A phenylalanine on a loop near the target's N-terminus is the landmark of this site, and a cluster of binder side chains gathers around its ring. The target is a cupin from Pseudoalteromonas, possibly one domain of a larger protein, and the binder is a nanobody of 118 residues. All structures and outcomes here are computed, and none has been measured.

Target sequence: MGSVQHATFKGLAITPLYKDDFEDVSLLHFKAGANMQISASGGAELLVLEGDVSEQSDVLVKHSWLRLPINSELNITAGKHGAKVWLKLGHLTDVNKQIERVQNA

Starting nanobody: QVQLQESGGGLVQAGGSLRLSCAGSGRTDGISENAWFRQAPGKEREFVSSIVIAYKMLVYRDSVKGRFTIARDNAANAVYLQMNSLKPEDTAVYYCAAEDKALDKEYWGQGTQVTVSS

Here is the predicted structure of the unmutated complex.
Amino acid sequence: MGSVQHATFKGLAITPLYKDDFEDVSLLHFKAGANMQISASGGAELLVLEGDVSEQSDVLVKHSWLRLPINSELNITAGKHGAKVWLKLGHLTDVNKQIERVQNA
Amino acid sequence: QVQLQESGGGLVQAGGSLRLSCAGSGRTDGISENAWFRQAPGKEREFVSSIVIAYKMLVYRDSVKGRFTIARDNAANAVYLQMNSLKPEDTAVYYCAAEDKALDKEYWGQGTQVTVSS
């Protein structure tokens, strides 16, 4: 259990891990079938820790890693057994070099 | 101490659109999440959509994803639900809800009727 948790009306728990002016890192716990849509305007990195999620028709299983460039949209839905994911947002906003690396991925 | 007021409901033909609004007043600075729920006659209240404010994270019921869009105007303390491609099955009283997670409190509006006719 993290230090602070937010529970949503639809069974998505958010545990903040780290935040500064450049990035926001959290753990997300999804109940089965729960979905999330978030703007990755500053880029996103997502690692599946438990369960699985669907992203743009692709299934991301445990230990799958997803990186999105700036101005992307992250749309995921947890599988039948839920999911636990690590999510980093915003880390590409102020660094053009990192933006170039992510966009070539 | 938070008051929510819905508006924008009405009668619309199938395939049409409506935009619901929810104005928040009172001590709204602690609100962490806004949501829309609906309740059809004889059925239990069901989740429609929500926005987690700090992350701008949007969540939708499967049956409305792609047709409905939730949005929030932070300066106005207002939440909207744009409903497109409406179906008779969307007929319900729609409720605006807000959660203050730090106080572990939920606030609810009085509801607005949406009726979708064939």

Numbering runs sequentially along each chain and follows no antibody scheme. The landmark is target Phe9, surrounded by the binder's Glu33 in CDR1, Ala35 in CDR1, Phe37 and Phe47 in the framework, and Ala97, Glu99 and Glu106 in CDR3. Nearby, CDR2 lies against the target's strands. Each design is made from the running best and compared with it, beginning with the starting nanobody.

The swap p.Tyr55Leu is predicted to weaken binding. The binder's Tyr55, in CDR2, rests on target Ile14, and with leucine the complex cannot be placed reliably. Leucine is hydrophobic too, so the broad, flat shape of the ring may matter.

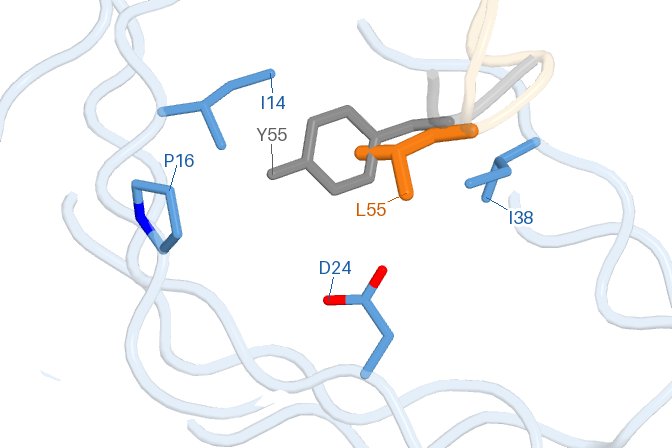
The site of p.Tyr55Leu, with the old side chain in gray, the new one in orange, and target Ile14, Pro16, Asp24 and Ile38 in blue. In every panel, a dashed line is a polar contact in that particular model; the text goes by what most predictions agree on, which may be fewer bonds.

With p.Glu33Ser + p.Tyr55Arg, predicted binding is greatly reduced. Binder Glu33 lies against target Thr8 and Phe9 and hydrogen bonds to the Phe9 backbone. Serine may be too short for that, while arginine brings charge to the contact with Ile14. The pose becomes uncertain, and neither swap can be singled out.

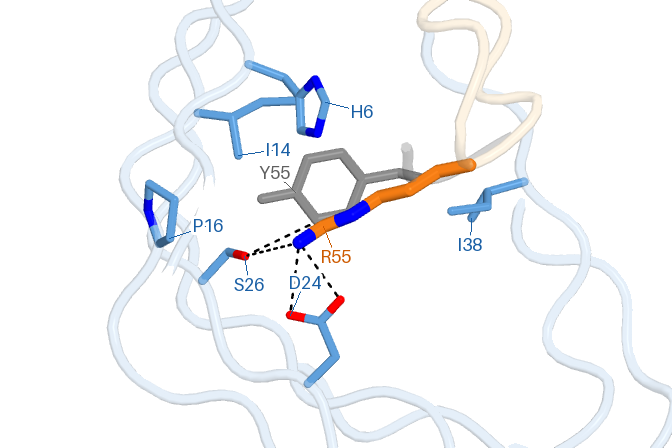
The p.Tyr55Arg swap near target Ile14, Pro16, Asp24 and Ser26.

Introducing p.Val59Trp is predicted to weaken binding severely. Valine at this CDR2 position touches target Lys10 and Asn35, whereas tryptophan yields no dependable pose. Its double ring probably needs more room than the interface offers.

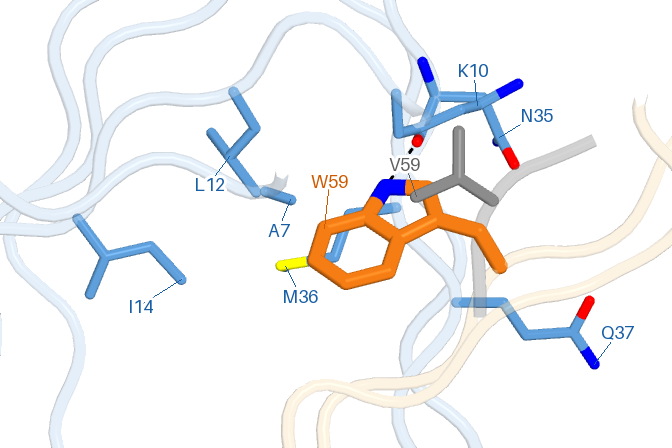
The p.Val59Trp swap among target Lys10, Leu12, Asn35 and Met36.

After p.Glu33Asp, predicted binding is essentially unchanged. The shorter acid still meets target Phe9 but gives up Thr8 and the backbone hydrogen bond. Those two contacts therefore seem dispensable, at least while the charge stays. With no gain, the running best keeps glutamate.

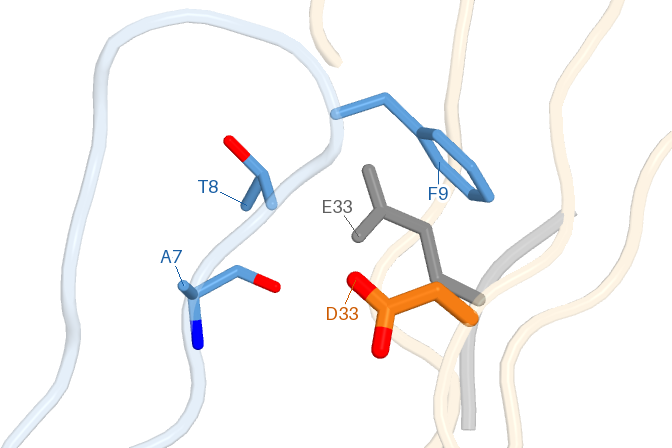
The p.Glu33Asp swap beside target Ala7, Thr8 and Phe9.

For p.Leu58Ile, predicted binding is reduced. Binder Leu58, in CDR2, leans on target Gln37, and their backbones share a hydrogen bond. With isoleucine, no clear arrangement emerges. These side chains are isomers, but isoleucine branches at the beta carbon, next to the main chain, where it could disturb the pairing.

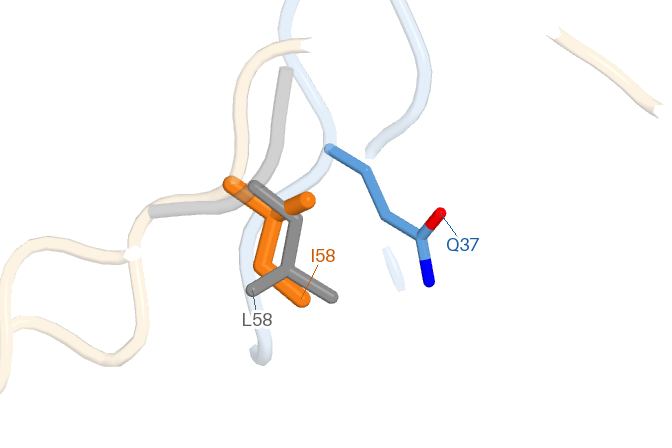
The p.Leu58Ile swap next to target Gln37.

The combination p.Tyr55Phe + p.Leu58Ile is predicted to weaken binding sharply. The original contacts with target Ile14 and Gln37 cannot be followed, because the binder's position is unresolved. The drop exceeds that for isoleucine alone, which hints that the tyrosine hydroxyl contributes, although the contacts show no hydrogen bond for it.

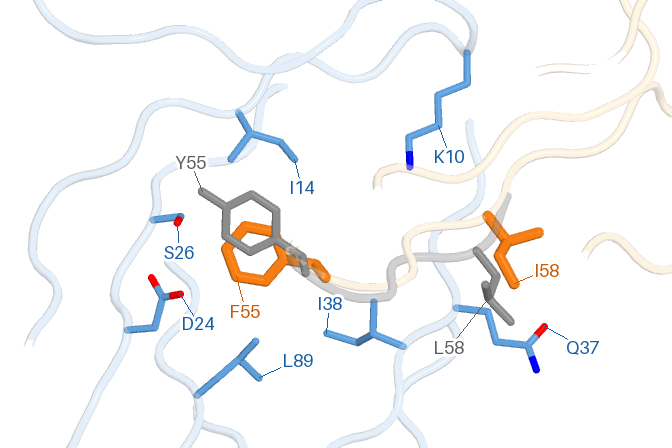
The p.Tyr55Phe + p.Leu58Ile swaps with target Ile14, Asp24, Ser26 and Gln37.

Predicted binding falls steeply with p.Ala98Pro. Binder Ala98, in CDR3, only grazes target Phe9, yet proline leaves the whole pose in doubt. Proline restricts the backbone and lacks an amide hydrogen, so it may displace the neighbours at 97 and 99, both of which touch that ring.

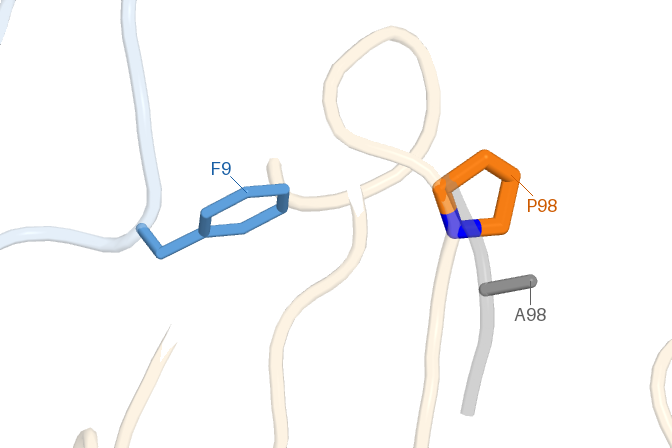
The p.Ala98Pro swap near target Phe9.

The swap p.Val59Ala leaves predicted binding about level. Alanine touches target Lys10 and Asn35 just as valine does, suggesting that valine's extra methyl groups contribute little. The running best retains valine.

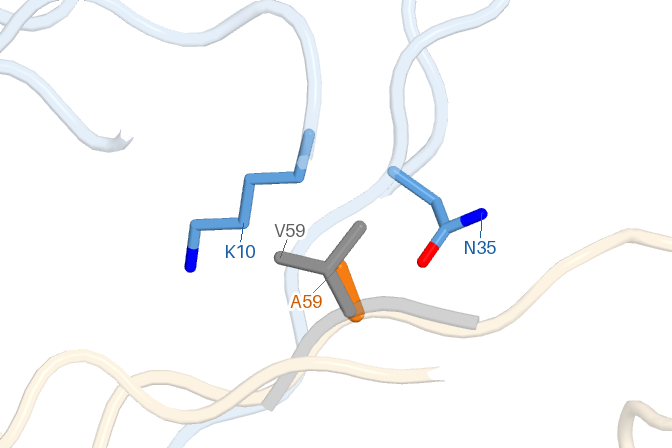
The p.Val59Ala swap beside target Lys10 and Asn35.

With p.Glu33Ile, predicted binding is reduced. Glutamate's contacts with target Thr8 and Phe9 give way to an unreliable model. Since aspartate is tolerated without the backbone hydrogen bond, losing that bond is an unlikely explanation on its own. A branched, nonpolar side chain may simply suit this loop less well than an acid.

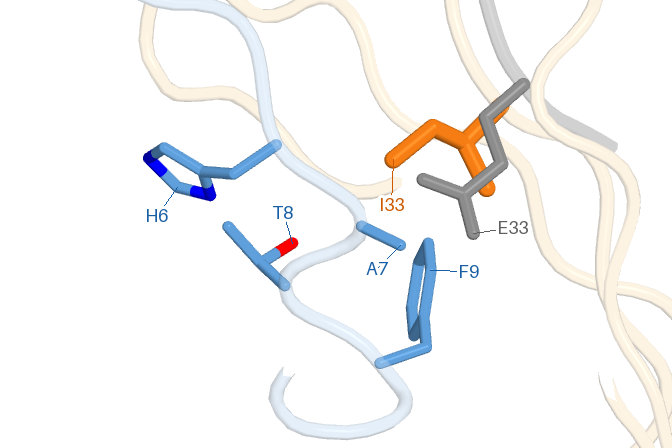
The p.Glu33Ile swap alongside target His6, Ala7, Thr8 and Phe9.

Together, p.Tyr55Ile + p.Lys56Tyr are predicted to weaken binding greatly. One removes the ring on target Ile14, and the other adds a ring where the CDR2 lysine only brushes target Gln37 and Ile38. No trustworthy pose results. The loss fits a preference for tyrosine at 55, but either swap could be responsible.

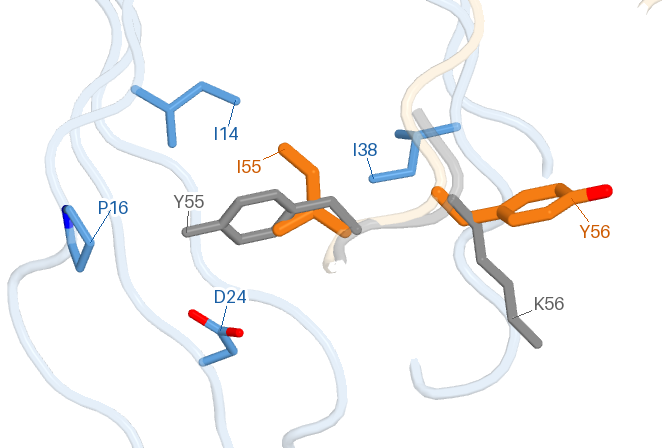
The p.Tyr55Ile + p.Lys56Tyr variant laid onto the earlier design's pose, with target Ile14, Pro16, Asp24 and Ile38.

The swap p.Met57Trp is predicted to weaken binding. Binder Met57 extends from CDR2 into a hydrophobic patch formed by target Leu12, Ile14, Leu28, Met36 and Ile38. With tryptophan, the docking is uncertain. A slender, flexible chain can presumably follow this surface in a way that a rigid indole cannot.

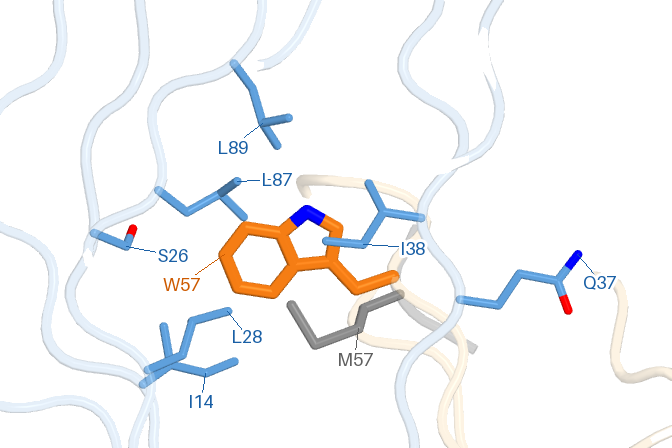
The p.Met57Trp swap near target Ile14, Leu28, Ile38 and Leu89.

Predicted binding is much reduced by p.Glu33Tyr + p.Lys56Arg. The acid beside target Thr8 and Phe9 becomes a bulky aromatic, while position 56, on the fringe of Gln37 and Ile38, stays positive. Tyrosine is the more drastic change, but with no credible pose and neither swap tried alone, the cause stays open.

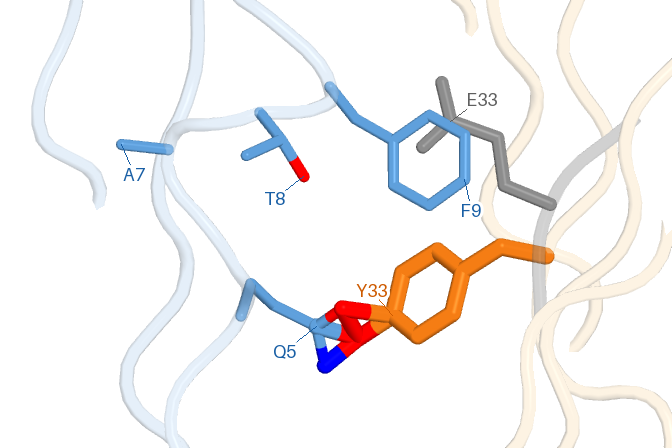
The p.Glu33Tyr swap by target Gln5, Ala7, Thr8 and Phe9.

With p.Val59Ile, predicted binding is greatly improved. Valine touches target Lys10 and Asn35, whereas isoleucine settles against Thr8, Leu12 and Met36, and binder Val52 lets go of Thr8. One added carbon appears to bring the side chain within reach of the hydrophobic patch that Met57 also uses. Alanine and valine would then fall short of it, and tryptophan would be too large. This design becomes the running best.

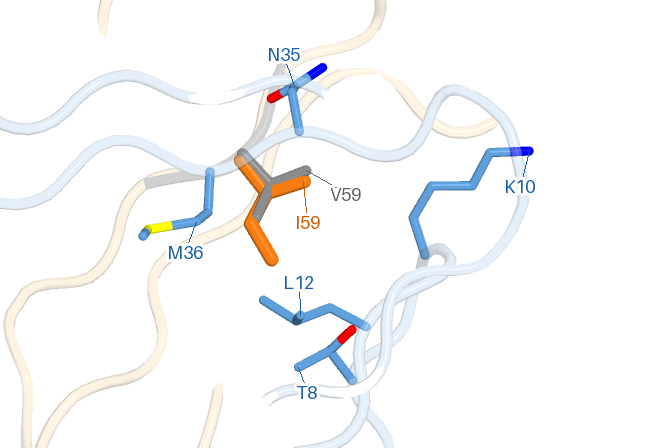
The p.Val59Ile swap among target Thr8, Lys10, Leu12, Asn35 and Met36.

On that background, p.Tyr55Leu + p.Leu58Thr is predicted to weaken binding markedly. Leu55 keeps target Ile14 and also reaches Leu89. Thr58 preserves the backbone pairing with Gln37 and adds a hydrogen bond to that residue's backbone, but no longer packs against it. Binder Ile59 also picks up Lys10. New contacts evidently do not guarantee a better prediction.

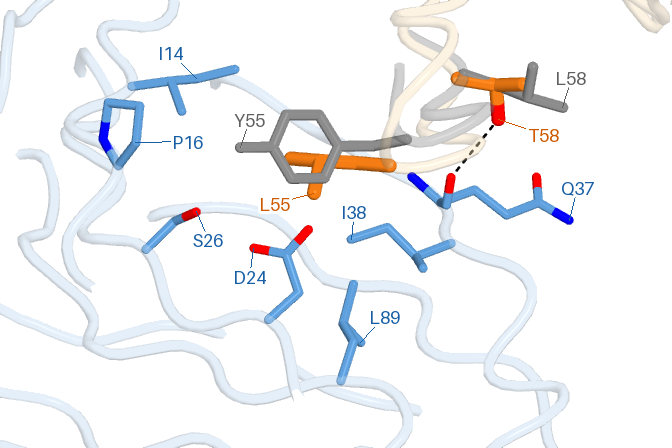
The p.Tyr55Leu + p.Leu58Thr swaps with target Ile14, Gln37, Ile38 and Leu89.

By itself, p.Leu58Thr also reduces predicted binding greatly, so this swap suffices for a large loss. The backbone bond to target Gln37 survives without leucine's packing, while binder Tyr60 now touches Gln37 and Ile59 touches Lys10. Threonine shares isoleucine's beta branch, which suggests that bulk close to the main chain is unwelcome at 58.

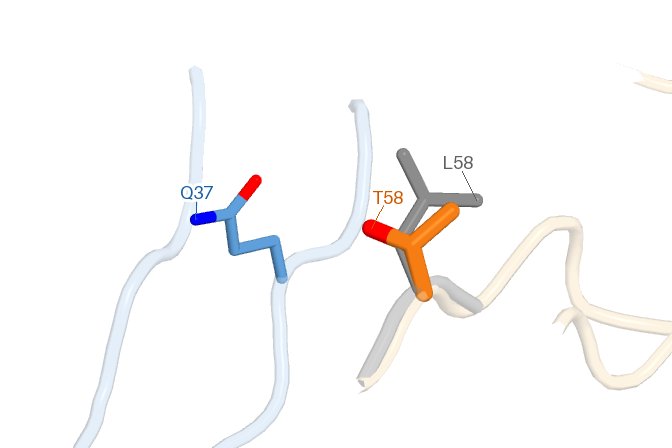
The p.Leu58Thr swap facing target Gln37.

The pair p.Ile59Arg + p.Glu99Pro is predicted to weaken binding drastically. Arginine puts a charge where isoleucine meets target Thr8, Leu12 and Met36, and proline constrains CDR3 where glutamate meets Phe9. Either could explain why the complex no longer takes a definite shape.

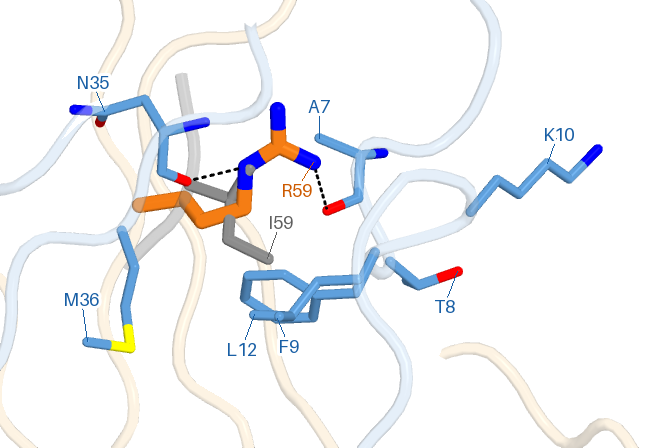
The p.Ile59Arg swap near target Thr8, Lys10, Leu12 and Met36.

With p.Leu58Ala + p.Ala97Ile, predicted binding is improved. Ala58 keeps the backbone bond to target Gln37 and drops the side-chain packing, while Ile97 meets Phe9 with a larger hydrophobic surface than alanine offers. Elsewhere, binder Ser50 gains Phe9, Val52 regains Thr8, and Lys101 moves off target His6.

A snugger seat for Phe9 is a plausible reason, but neither swap is isolated. Alanine does show that leucine's packing can be spared in this setting, which fits branching as the trouble at 58. Both swaps join Ile59 in the running best.

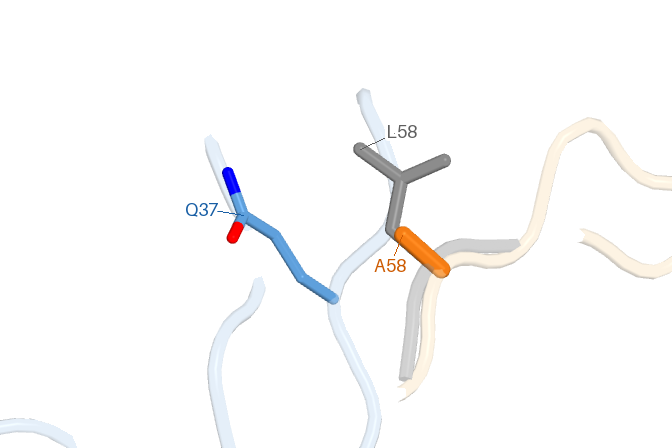
The p.Leu58Ala swap opposite target Gln37.

Predicted binding drops heavily with p.Met57Ile. Isoleucine holds target Met36 and Ile38 but loses Leu12, Ile14 and Leu28, and binder Ser50 parts from Phe9. Taken with the tryptophan result, this suggests that the patch requires length and flexibility as well as hydrophobicity.

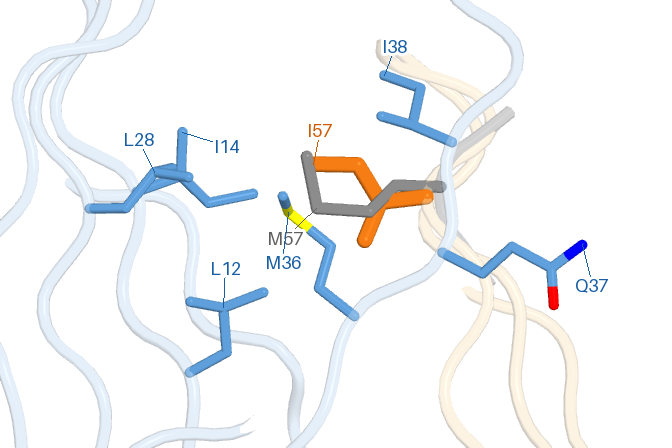
The p.Met57Ile swap against target Leu12, Ile14, Leu28, Met36 and Ile38.

The swaps p.Ser32Thr + p.Lys101Asn are predicted to weaken binding greatly. Beforehand, Ser32 in CDR1 skims target His6, and Lys101 in CDR3 skims Gln5 and Ala7. Afterwards the binder adopts another pose, with Thr32 just reaching Leu12 and Ile14, and Asn101 resting on Ala7 and forming a backbone hydrogen bond with Gly11. The faint original contacts do not explain so large a shift, and neither swap is kept.

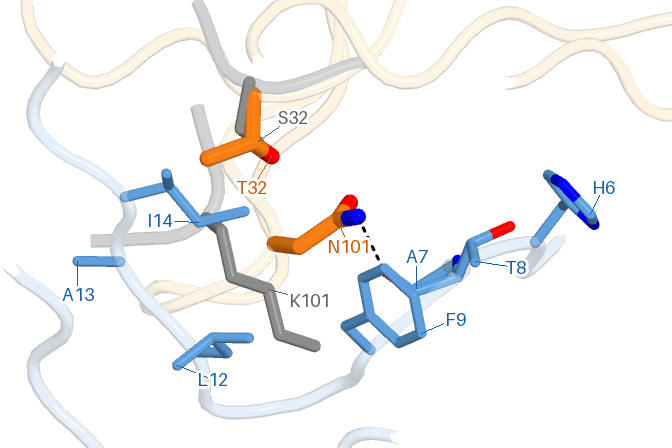
The p.Ser32Thr + p.Lys101Asn swaps, with the old binder laid onto the new pose, near target His6, Ala7, Leu12 and Ile14.

The best design overall carries p.Leu58Ala + p.Val59Ile + p.Ala97Ile, and its predicted binding is greatly improved over the start. Its interface is modelled with confidence and also shows hydrogen bonds from binder Glu33 to target His6 and from framework Lys65 to target Asn75 and Thr77.

Final nanobody: QVQLQESGGGLVQAGGSLRLSCAGSGRTDGISENAWFRQAPGKEREFVSSIVIAYKMAIYRDSVKGRFTIARDNAANAVYLQMNSLKPEDTAVYYCIAEDKALDKEYWGQGTQVTVSS

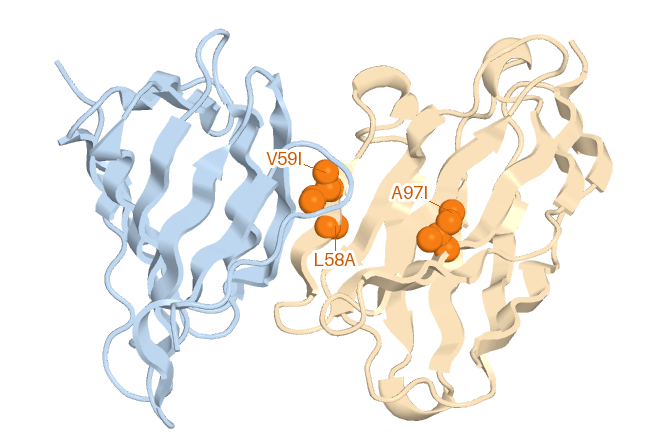
The whole final complex, with the target in pale blue, the binder in pale orange, and side chains that differ from the start as orange spheres.

For this target, the predictions favor a binder that encloses Phe9 and covers the hydrophobic patch around Leu12 and Met36. Around Phe9, the favored design keeps its framework phenylalanines at 37 and 47, an acid at 33, and isoleucine at 97, the last supported only together with Ala58. On the patch, the predictions favor long, flexible methionine at 57 and isoleucine at 59, with tyrosine at 55 over target Ile14. Position 58 should keep its backbone bond to target Gln37 and carry a side chain without a beta branch.

The same predictions argue against tryptophan at 57 or 59, isoleucine at 33 or 57, leucine at 55, isoleucine or threonine at 58, and proline at 98. They also advise care at the rim, where changing binder positions 32 and 101 together alters the entire pose.